Engineer: The target is a putative transcriptional regulator from unclassified Hoeflea. Its site poses a mixed problem: greasy leucines and alanines sit among lysines and arginines, with acidic side chains close by. A binder has to cover the grease and still answer both signs of charge. Here are the sequences.
Target: MMKMNSAVKVFSVLAHEGRVQLLQTLVQAGDKGSSVSALADAIGQNLKTVSAQLLLMADAELVIARREGKQMIYCAQYETLGALFSFIMHDCCGGNEDLRRTVQRVCKC
Starting antibody, heavy then light variable domain: VH: QVQLVQSGAEVKKPGASVKVSCKASGYVTNLGLIHWVRQAPGQGLEWMGEIDSTTGKTNYNEKFKSRVTMTRDTSTSTVYMELSSLRSEDTAVYYCARIPVDFILNLWGQGTTVTVSS VL: DIQMTQSPSSLSASVGDRVTITCRASQGIDDLLAWYQQKPGKAPKLLIYSADLLRTGVPSRFSGSGSGTDFTFTISSLQPEDIATYYCQQTYDGSLTFGQGTKLEIK

Predicted starting complex, target first:
Amino acid sequence: MMKMNSAVKVFSVLAHEGRVQLLQTLVQAGDKGSSVSALADAIGQNLKTVSAQLLLMADAELVIARREGKQMIYCAQYETLGALFSFIMHDCCGGNEDLRRTVQRVCKC
Amino acid sequence: QVQLVQSGAEVKKPGASVKVSCKASGYVTNLGLIHWVRQAPGQGLEWMGEIDSTTGKTNYNEKFKSRVTMTRDTSTSTVYMELSSLRSEDTAVYYCARIPVDFILNLWGQGTTVTVSS
Amino acid sequence: DIQMTQSPSSLSASVGDRVTITCRASQGIDDLLAWYQQKPGKAPKLLIYSADLLRTGVPSRFSGSGSGTDFTFTISSLQPEDIATYYCQQTYDGSLTFGQGTKLEIK
């Protein structure tokens, strides 16, 4: 179960346009993931900037890496997103039914 | 707040084997790329090898390749490092650490002391 | 394998001093170098990566520079809590190699 300080860390990391774009790109890539060069191309940033952003995201458990040959491939960590939503919907808001119904209506997931 | 938690200290005799575990704590179960690094008393850091916790694929330092085996258990989100044919010079603290980006070790376990003595 | 030669092996300095540690790679590694701090009884902690990038939360008195084969780690004004052993590590390839360490003590 995600605790308050972990939730705050995830929010603080995502409070940045470039990191939201990286997360969106990784979610769209799914289980196949993406290389740092592909991510740099996708958001128009250099490799060193993207690596620094990915490290911040990894510190918040938002990304993980695997190796494919000599390439590093990055994926979004859906467990962290799930834990964050659970924190908002249940632990933070006491299971508020209006909030839950609103999210369900808007999200269509 | 996620931590890598390793198994406790071990005392072994020469010729025995030791198996050290490394597990993620908290809400995340995927360990990612886990590396094992050891440190003999008063000595520096020595890389032993890596395991991809998702696929089980390993890559060992040639120095240890004949004696080390790294495995994972996906049901418990745990990786293991086993070192066989122990010698006194294998006395060290053994760390697991995770690589999230490039070859940078950003998250380290607390270390496991292995003492090899007769 | 890429060998990392770190110097000095130990040094002693006073609070407020500028401290410099060097690291040399046996081959060119671009700027792919990390610096770690290890306090007694603790695991190493990443301070600097890509030669000169500070990890979030690391005090600004720590800095790094260099590229190719020669790298420098600097503490601009030594503090008592900086007592530790410092390691460089090449991040160029997956066969991770570390410098032998520099033990830093306060006079």
What does the starting design do there?

Analyst: Everything I can say is computed: the structures are modelled, each verdict on binding comes from a predicted interface score, and nothing is measured. HC and LC mark the binder's chains, residues without a tag are the target's, and numbering runs sequentially along each chain.

In the model, HC V101 sits against S51, L54, L55 and Y74, and LC Y49 covers A52 and L55. HC Y27 rests on M2, T80 and A83. Among the charges, HC E50 pairs with R67, HC R98 with E61, LC D31 and LC D52 with K48, and LC R55 with D59.

Engineer: Step 1 combines HC T29I and HC D52Y. One residue sits near E79, the other near two arginines. What happens?

Analyst: The pair is expected to hurt badly, so the start remains the running best. HC T29 hydrogen-bonds E79 through both backbone and side chain, while HC D52 only grazes R66 and R67. The model settles on no reliable placement for the variant. Isoleucine's side chain cannot hydrogen-bond, which may matter, but the two mutations are not separated.

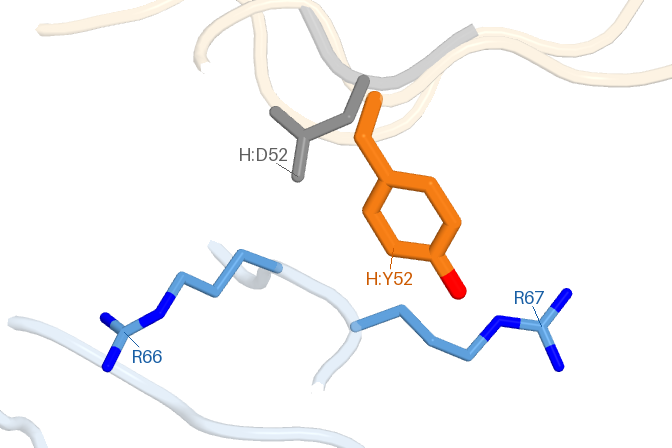
HC D52Y laid onto the earlier design's pose, near target R66 and R67, with the old side chain gray, the new one orange and the target's residues blue. In every panel, a dashed line is a polar contact in that particular model; the text goes by what most predictions agree on, which may be fewer bonds.

Engineer: Step 2 makes three mutations: HC E50I, HC D102L and LC Y49R. How does the trio fare?

Analyst: It scores far below the running best, which stays unchanged. Before, HC E50 forms a salt bridge with R67, HC D102 hydrogen-bonds S51 and, through its backbone, Y74, and LC Y49 covers A52 and L55. No trustworthy new contacts emerge. Losing the acid that pairs with R67 is a plausible cause, though any of the three could be responsible.

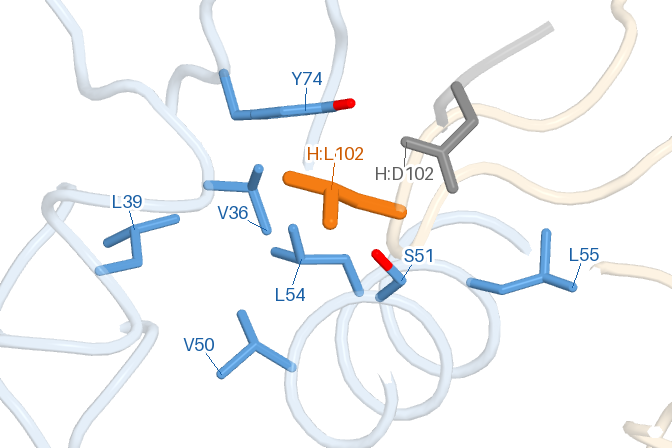
HC D102L laid onto the earlier design's pose, with target V36, L39, V50, S51, L54, L55 and Y74 drawn.

Engineer: Step 3 is LC Y49D alone. Does an aspartate do at this spot?

Analyst: It is predicted to diminish binding severely, and LC Y49 stays. The tyrosine lies against A52 and L55; with aspartate, the predicted complex is too uncertain to read. The likely reason is that a small, charged side chain is a poor match for an alanine and a leucine. Since this mutation stands alone, the drop belongs to it.

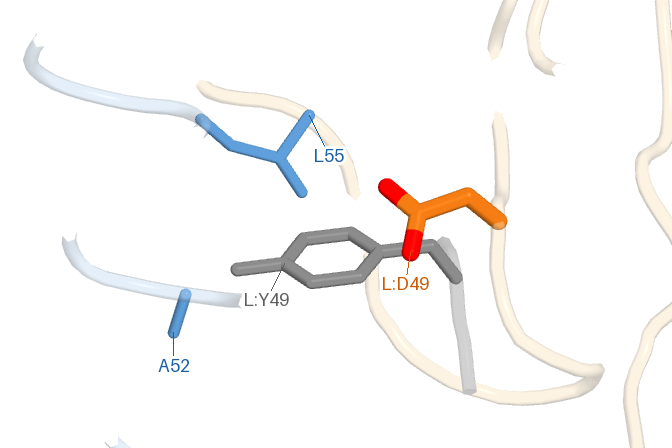
LC Y49D beside target A52 and L55.

Engineer: Step 4 pairs HC V101E with LC Y49S. Both touch the leucine patch. Where does that land?

Analyst: Far below the running best, so neither is kept. HC V101 is the residue resting on S51, L54, L55 and Y74, and LC Y49 shares L55 with it. The model offers no dependable pose for the pair. Glutamate's charge probably suits the leucines poorly, and serine is too small to replace tyrosine's cover, but the shares of blame stay unknown.

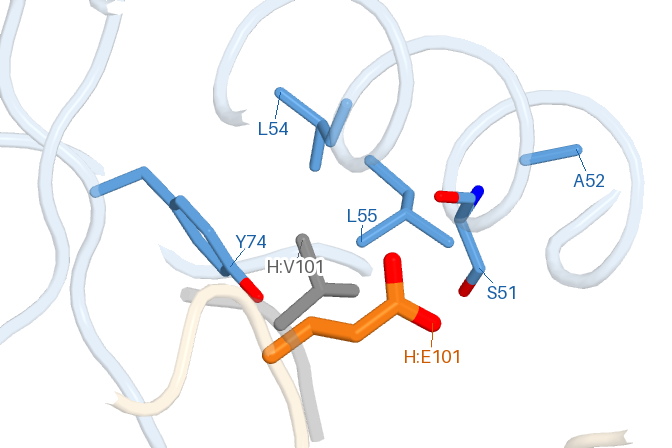
HC V101E with target S51, A52, L54, L55 and Y74.

Engineer: Step 5 is LC T56M, a longer, greasier side chain near L56. What does it do?

Analyst: It makes no real difference to the predicted score, and the running best keeps its threonine. LC T56 only brushes L56, whereas the methionine rests firmly against it. The contact suits both side chains, yet the contacts don't explain why it brings no gain.

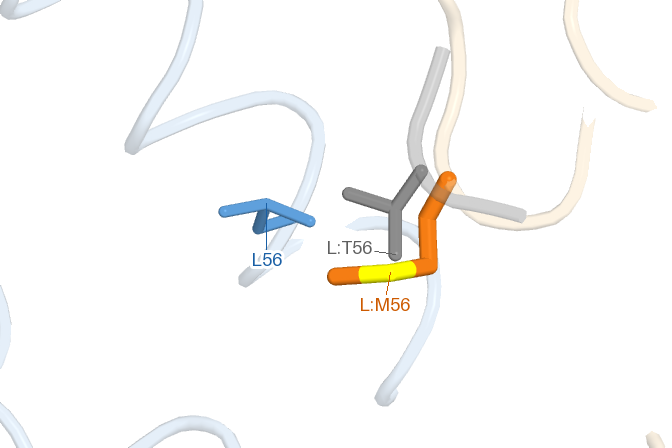
LC T56M next to target L56.

Engineer: Step 6 brings HC V28P, HC G32R and LC G94P together. What is the verdict?

Analyst: The combination is expected to hurt badly and is dropped. HC V28 touches E61 and Q77, while HC G32 and LC G94 sit lightly by A65 and R67. The variant's pose is too unsure to interpret. Proline's rigidity could disturb either loop, and arginine adds positive charge to a partly basic site; this step can't tell them apart.

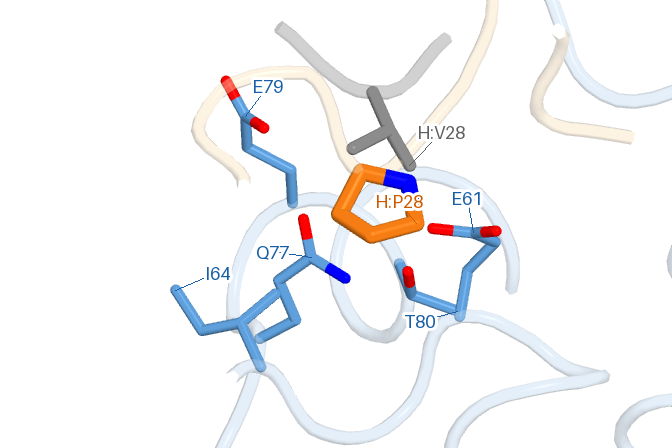
HC V28P laid onto the earlier design's pose, with target E61, I64, Q77, E79 and T80.

Engineer: Step 7 is HC F103R, which replaces an aromatic ring over R67. Better or worse?

Analyst: Worse: it is predicted to diminish binding, and HC F103 stays. The phenylalanine lies against R67. The arginine puts a like charge close to R67, while its side chain hydrogen-bonds the backbone of K70. Repulsion between the positive charges probably outweighs that new bond.

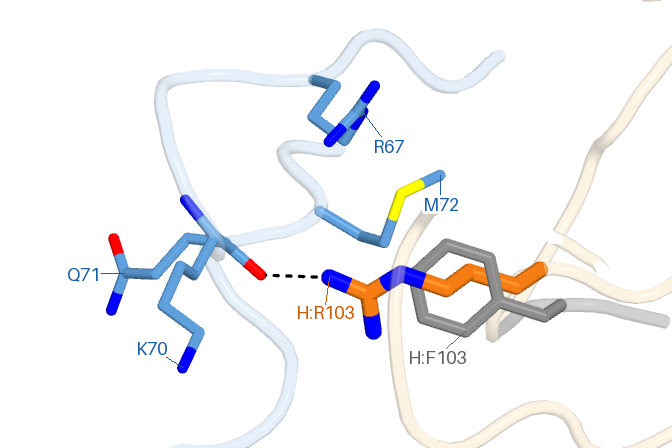
HC F103R with target R67, K70, Q71 and M72.

Engineer: Step 8 tests LC G94P by itself, after its appearance in step 6. What does it do alone?

Analyst: It is expected to help, and it becomes part of the running best. The glycine barely reaches R67; the proline rests on both R67 and K70. Next to it, LC D93 gains a salt bridge with K70, and that pairing of opposite charges may account for much of the gain. LC G94P now looks an unlikely culprit for step 6.

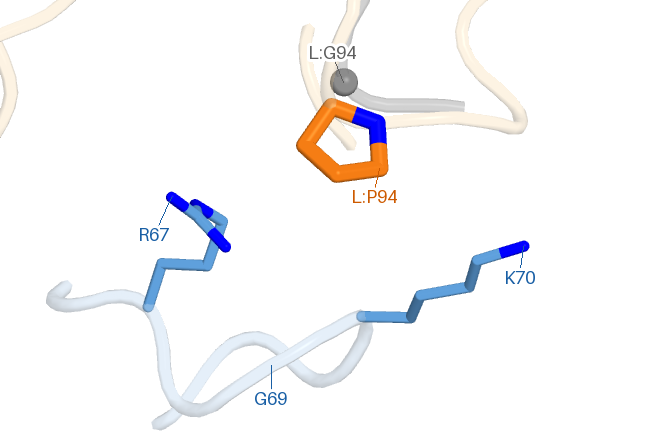
LC G94P near target R67, G69 and K70.

Engineer: Step 9 adds HC T29S, HC P100A and HC D102E to that design. What is the combined effect?

Analyst: The set scores above the running best, so all three are carried forward. In the preceding model HC T29 has only loose contact with E79; HC S29 hydrogen-bonds it through backbone and side chain. HC A100 touches L55, A58, A65 and Y74 lightly, where proline sat against A58. HC E102 keeps the backbone bond to Y74 but loses the one to S51, and LC S50 eases off K48. The new bonds to E79 may be what helps, but no single mutation earns the credit.

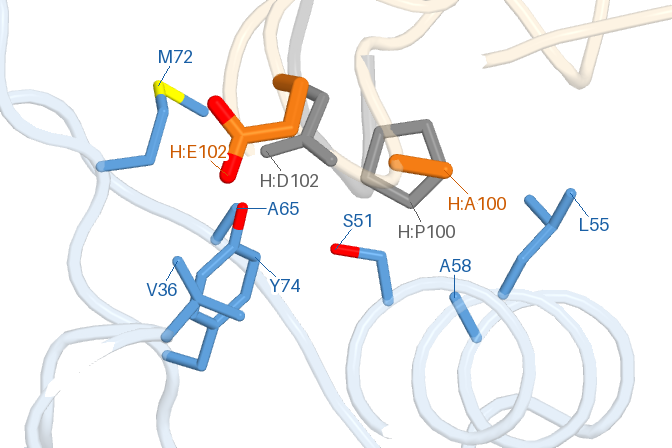
HC D102E and HC P100A with target V36, S51, L55, A58, A65, M72 and Y74.

Engineer: Step 10 tries HC N30M with HC A100I, two larger hydrophobic side chains. Does the added grease pay?

Analyst: No, the pair is predicted to diminish binding, and both are left out. HC M30 keeps the asparagine's contact with I64. HC I100 presses on A58 and Y74 and gains a backbone hydrogen bond to Y74, and HC V28 now meets Q77. In exchange, HC V101 loses Y74 and HC N106 loses its hydrogen bond to D59. The bulkier isoleucine may crowd its neighbors, though the pair isn't separated.

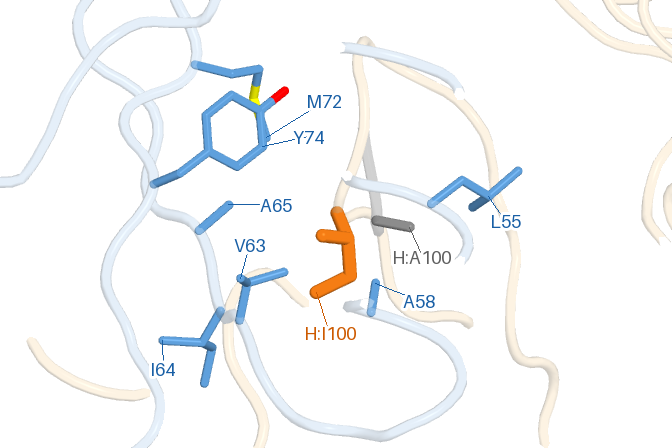
HC A100I with target L55, A58, V63, I64, A65, M72 and Y74.

Engineer: Step 11 groups HC Y27F, HC V28T and HC N106W. What comes of it?

Analyst: The group scores below the running best and is rejected. HC F27 keeps the tyrosine's contacts with M2, E61, T80 and A83. HC T28 even adds hydrogen bonds to Q77 and E79. HC W106, however, gives up the asparagine's hydrogen bond to D59 for broad contact with L55, A58 and D59, and LC T56 loses L56. The missing polar link to D59 is a reasonable suspect, not a proven one.

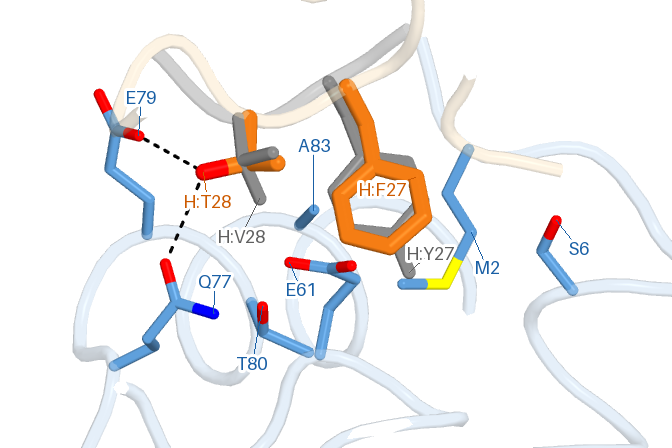
HC Y27F and HC V28T with target M2, S6, E61, Q77, E79, T80 and A83.

Engineer: Step 12 is HC K57N, which removes a positive charge. Is it felt?

Analyst: Hardly: the predicted score is about level, and the lysine stays. Neither side chain makes a lasting contact with the target, which probably explains the flat result.

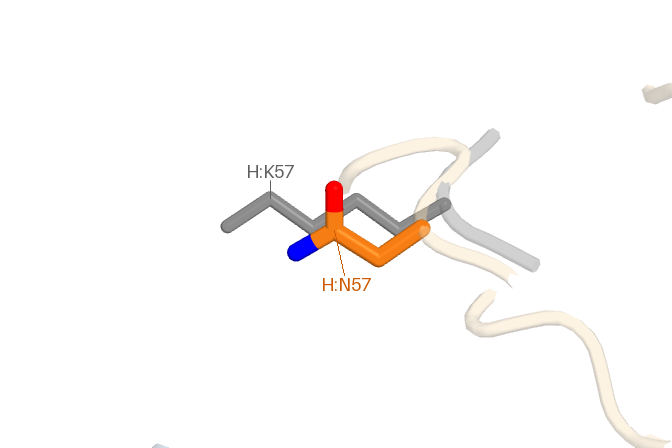
HC K57N, with no target residue close enough to be drawn.

Engineer: Step 13 returns to HC G32R, now with HC I99L. How does this pair do?

Analyst: It is predicted to boost binding, and both mutations join the running best. HC R32 lies against I64 and R66, although its charge matches R66's. HC L99 keeps the isoleucine's contact with M72. Elsewhere, HC V28 reaches Q77, HC N30 bonds Q77 through its backbone, and the HC R98 side chain bonds the backbone of A58. Those added contacts are the likelier source of the gain, but the pair is not split. Since HC G32R and LC G94P each now sit in favored designs, suspicion for step 6 shifts toward HC V28P, without proof.

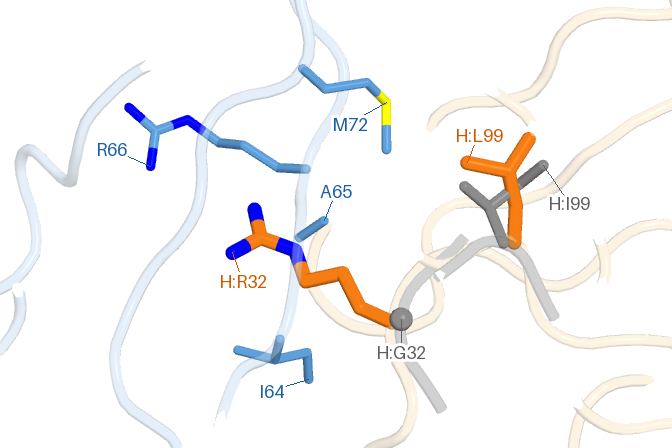
HC G32R and HC I99L with target I64, A65, R66 and M72.

Engineer: Step 14 is HC N106K, a positive charge near D59. Does it do the asparagine's job?

Analyst: It is expected to hurt badly, so HC N106 stays. The asparagine hydrogen-bonds D59. The lysine instead rests on A58 and bonds its backbone, and no salt bridge to D59 appears. HC V28 swaps Q77 for E61, HC L33 loses A65 and HC R98 loses its bond to A58, while HC N30 gains a backbone bond to E79 and HC E50 leans on R67. Losing the D59 link fits the direction, but these contacts don't fully explain so large a drop.

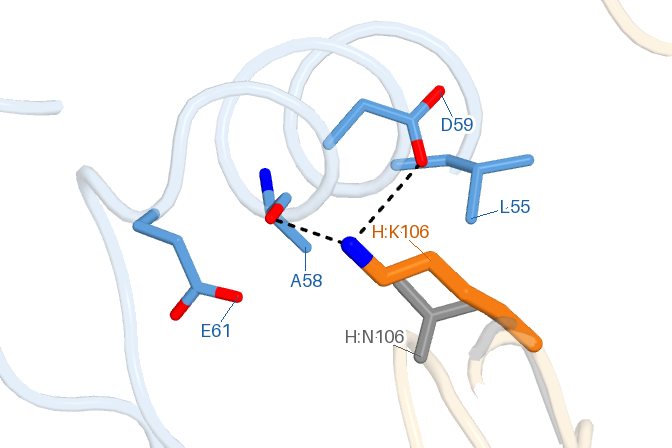
HC N106K with target L55, A58, D59 and E61.

Engineer: Step 15 combines HC Y27R with HC E102L. What is the result?

Analyst: Far below the running best; both are discarded. HC Y27 covers M2, T80 and A83, and its side chain bonds the backbone of A60. HC R27 holds on to T80 alone. HC L102 keeps the backbone bond to Y74 but not the side-chain bond to S51. HC S29 and HC N30 lose backbone bonds to E79 and Q77, and HC V28 leaves Q77, though HC N30 gains I64. Arginine lacks the aromatic ring that covers M2 and A83, a likely part of the loss.

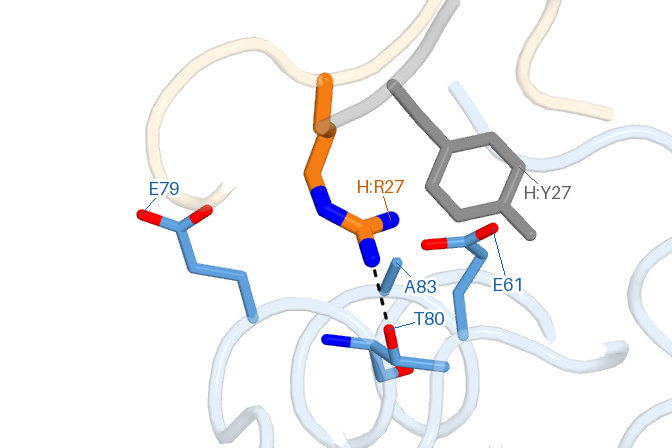
HC Y27R, with the old binder laid onto the new pose, beside target E61, E79, T80 and A83.

Engineer: Step 16 puts serine at three places: HC Y27S, HC E50S and LC D52S. What does that do?

Analyst: It is predicted to diminish binding drastically, and none is kept. The trio replaces the ring over M2, T80 and A83, the acid paired with R67 and the acid paired with K48. No believable arrangement comes out of the model. Serine carries no charge to answer R67 or K48, which probably contributes, but the three losses can't be ranked.

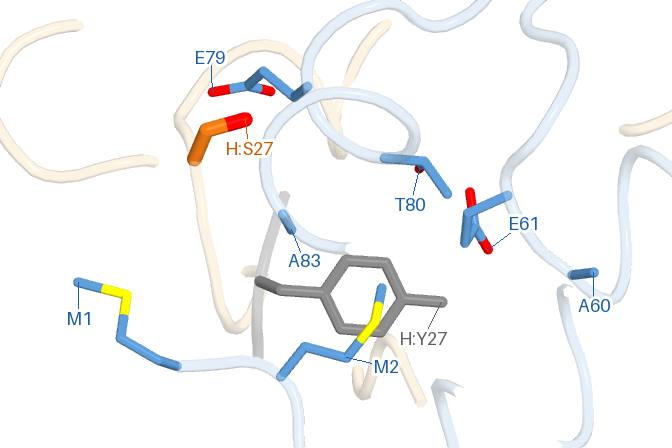
HC Y27S laid onto the earlier design's pose, with target M1, M2, A60, E61, E79, T80 and A83.

Engineer: So which design stands at the end?

Analyst: The one from step 13, carrying LC G94P and HC T29S, G32R, I99L, P100A and D102E. It is predicted to bind far better than the start.
Final design, heavy then light variable domain: VH: QVQLVQSGAEVKKPGASVKVSCKASGYVSNLRLIHWVRQAPGQGLEWMGEIDSTTGKTNYNEKFKSRVTMTRDTSTSTVYMELSSLRSEDTAVYYCARLAVEFILNLWGQGTTVTVSS VL: DIQMTQSPSSLSASVGDRVTITCRASQGIDDLLAWYQQKPGKAPKLLIYSADLLRTGVPSRFSGSGSGTDFTFTISSLQPEDIATYYCQQTYDPSLTFGQGTKLEIK

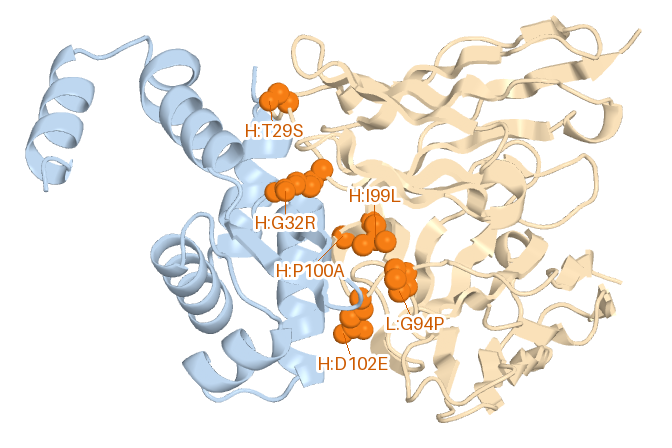
The whole final complex, target pale blue and binder pale orange, with the side chains that differ from the start as orange spheres.

Engineer: What does this target want from a binder?

Analyst: The predictions favor a greasy, aromatic core ringed by well-placed charges. The clearest lessons come from mutations tested alone. LC 49 wants its tyrosine over A52 and L55, not an acid. HC 103 wants an aromatic ring near R67, not another positive charge. HC 106 wants asparagine bonded to D59, not lysine. LC 94 favors proline against R67 and K70.

Other lessons rest on combinations and stay tentative. Keep an aromatic ring at HC 27, a small hydrophobic side chain at HC 101, and acids at HC 50 for R67 and LC 52 for K48. HC 102 seems to want an acid: glutamate sits in a favored set, leucine in two poor ones. HC 29 suits a small hydroxyl side chain, and HC 100 seems better small than bulky.

Avoid charge against the leucines, and be wary of positive charge near the arginines, though HC R32 is tolerated beside R66 in its pair. HC 57 and LC 56 appear to offer little leverage.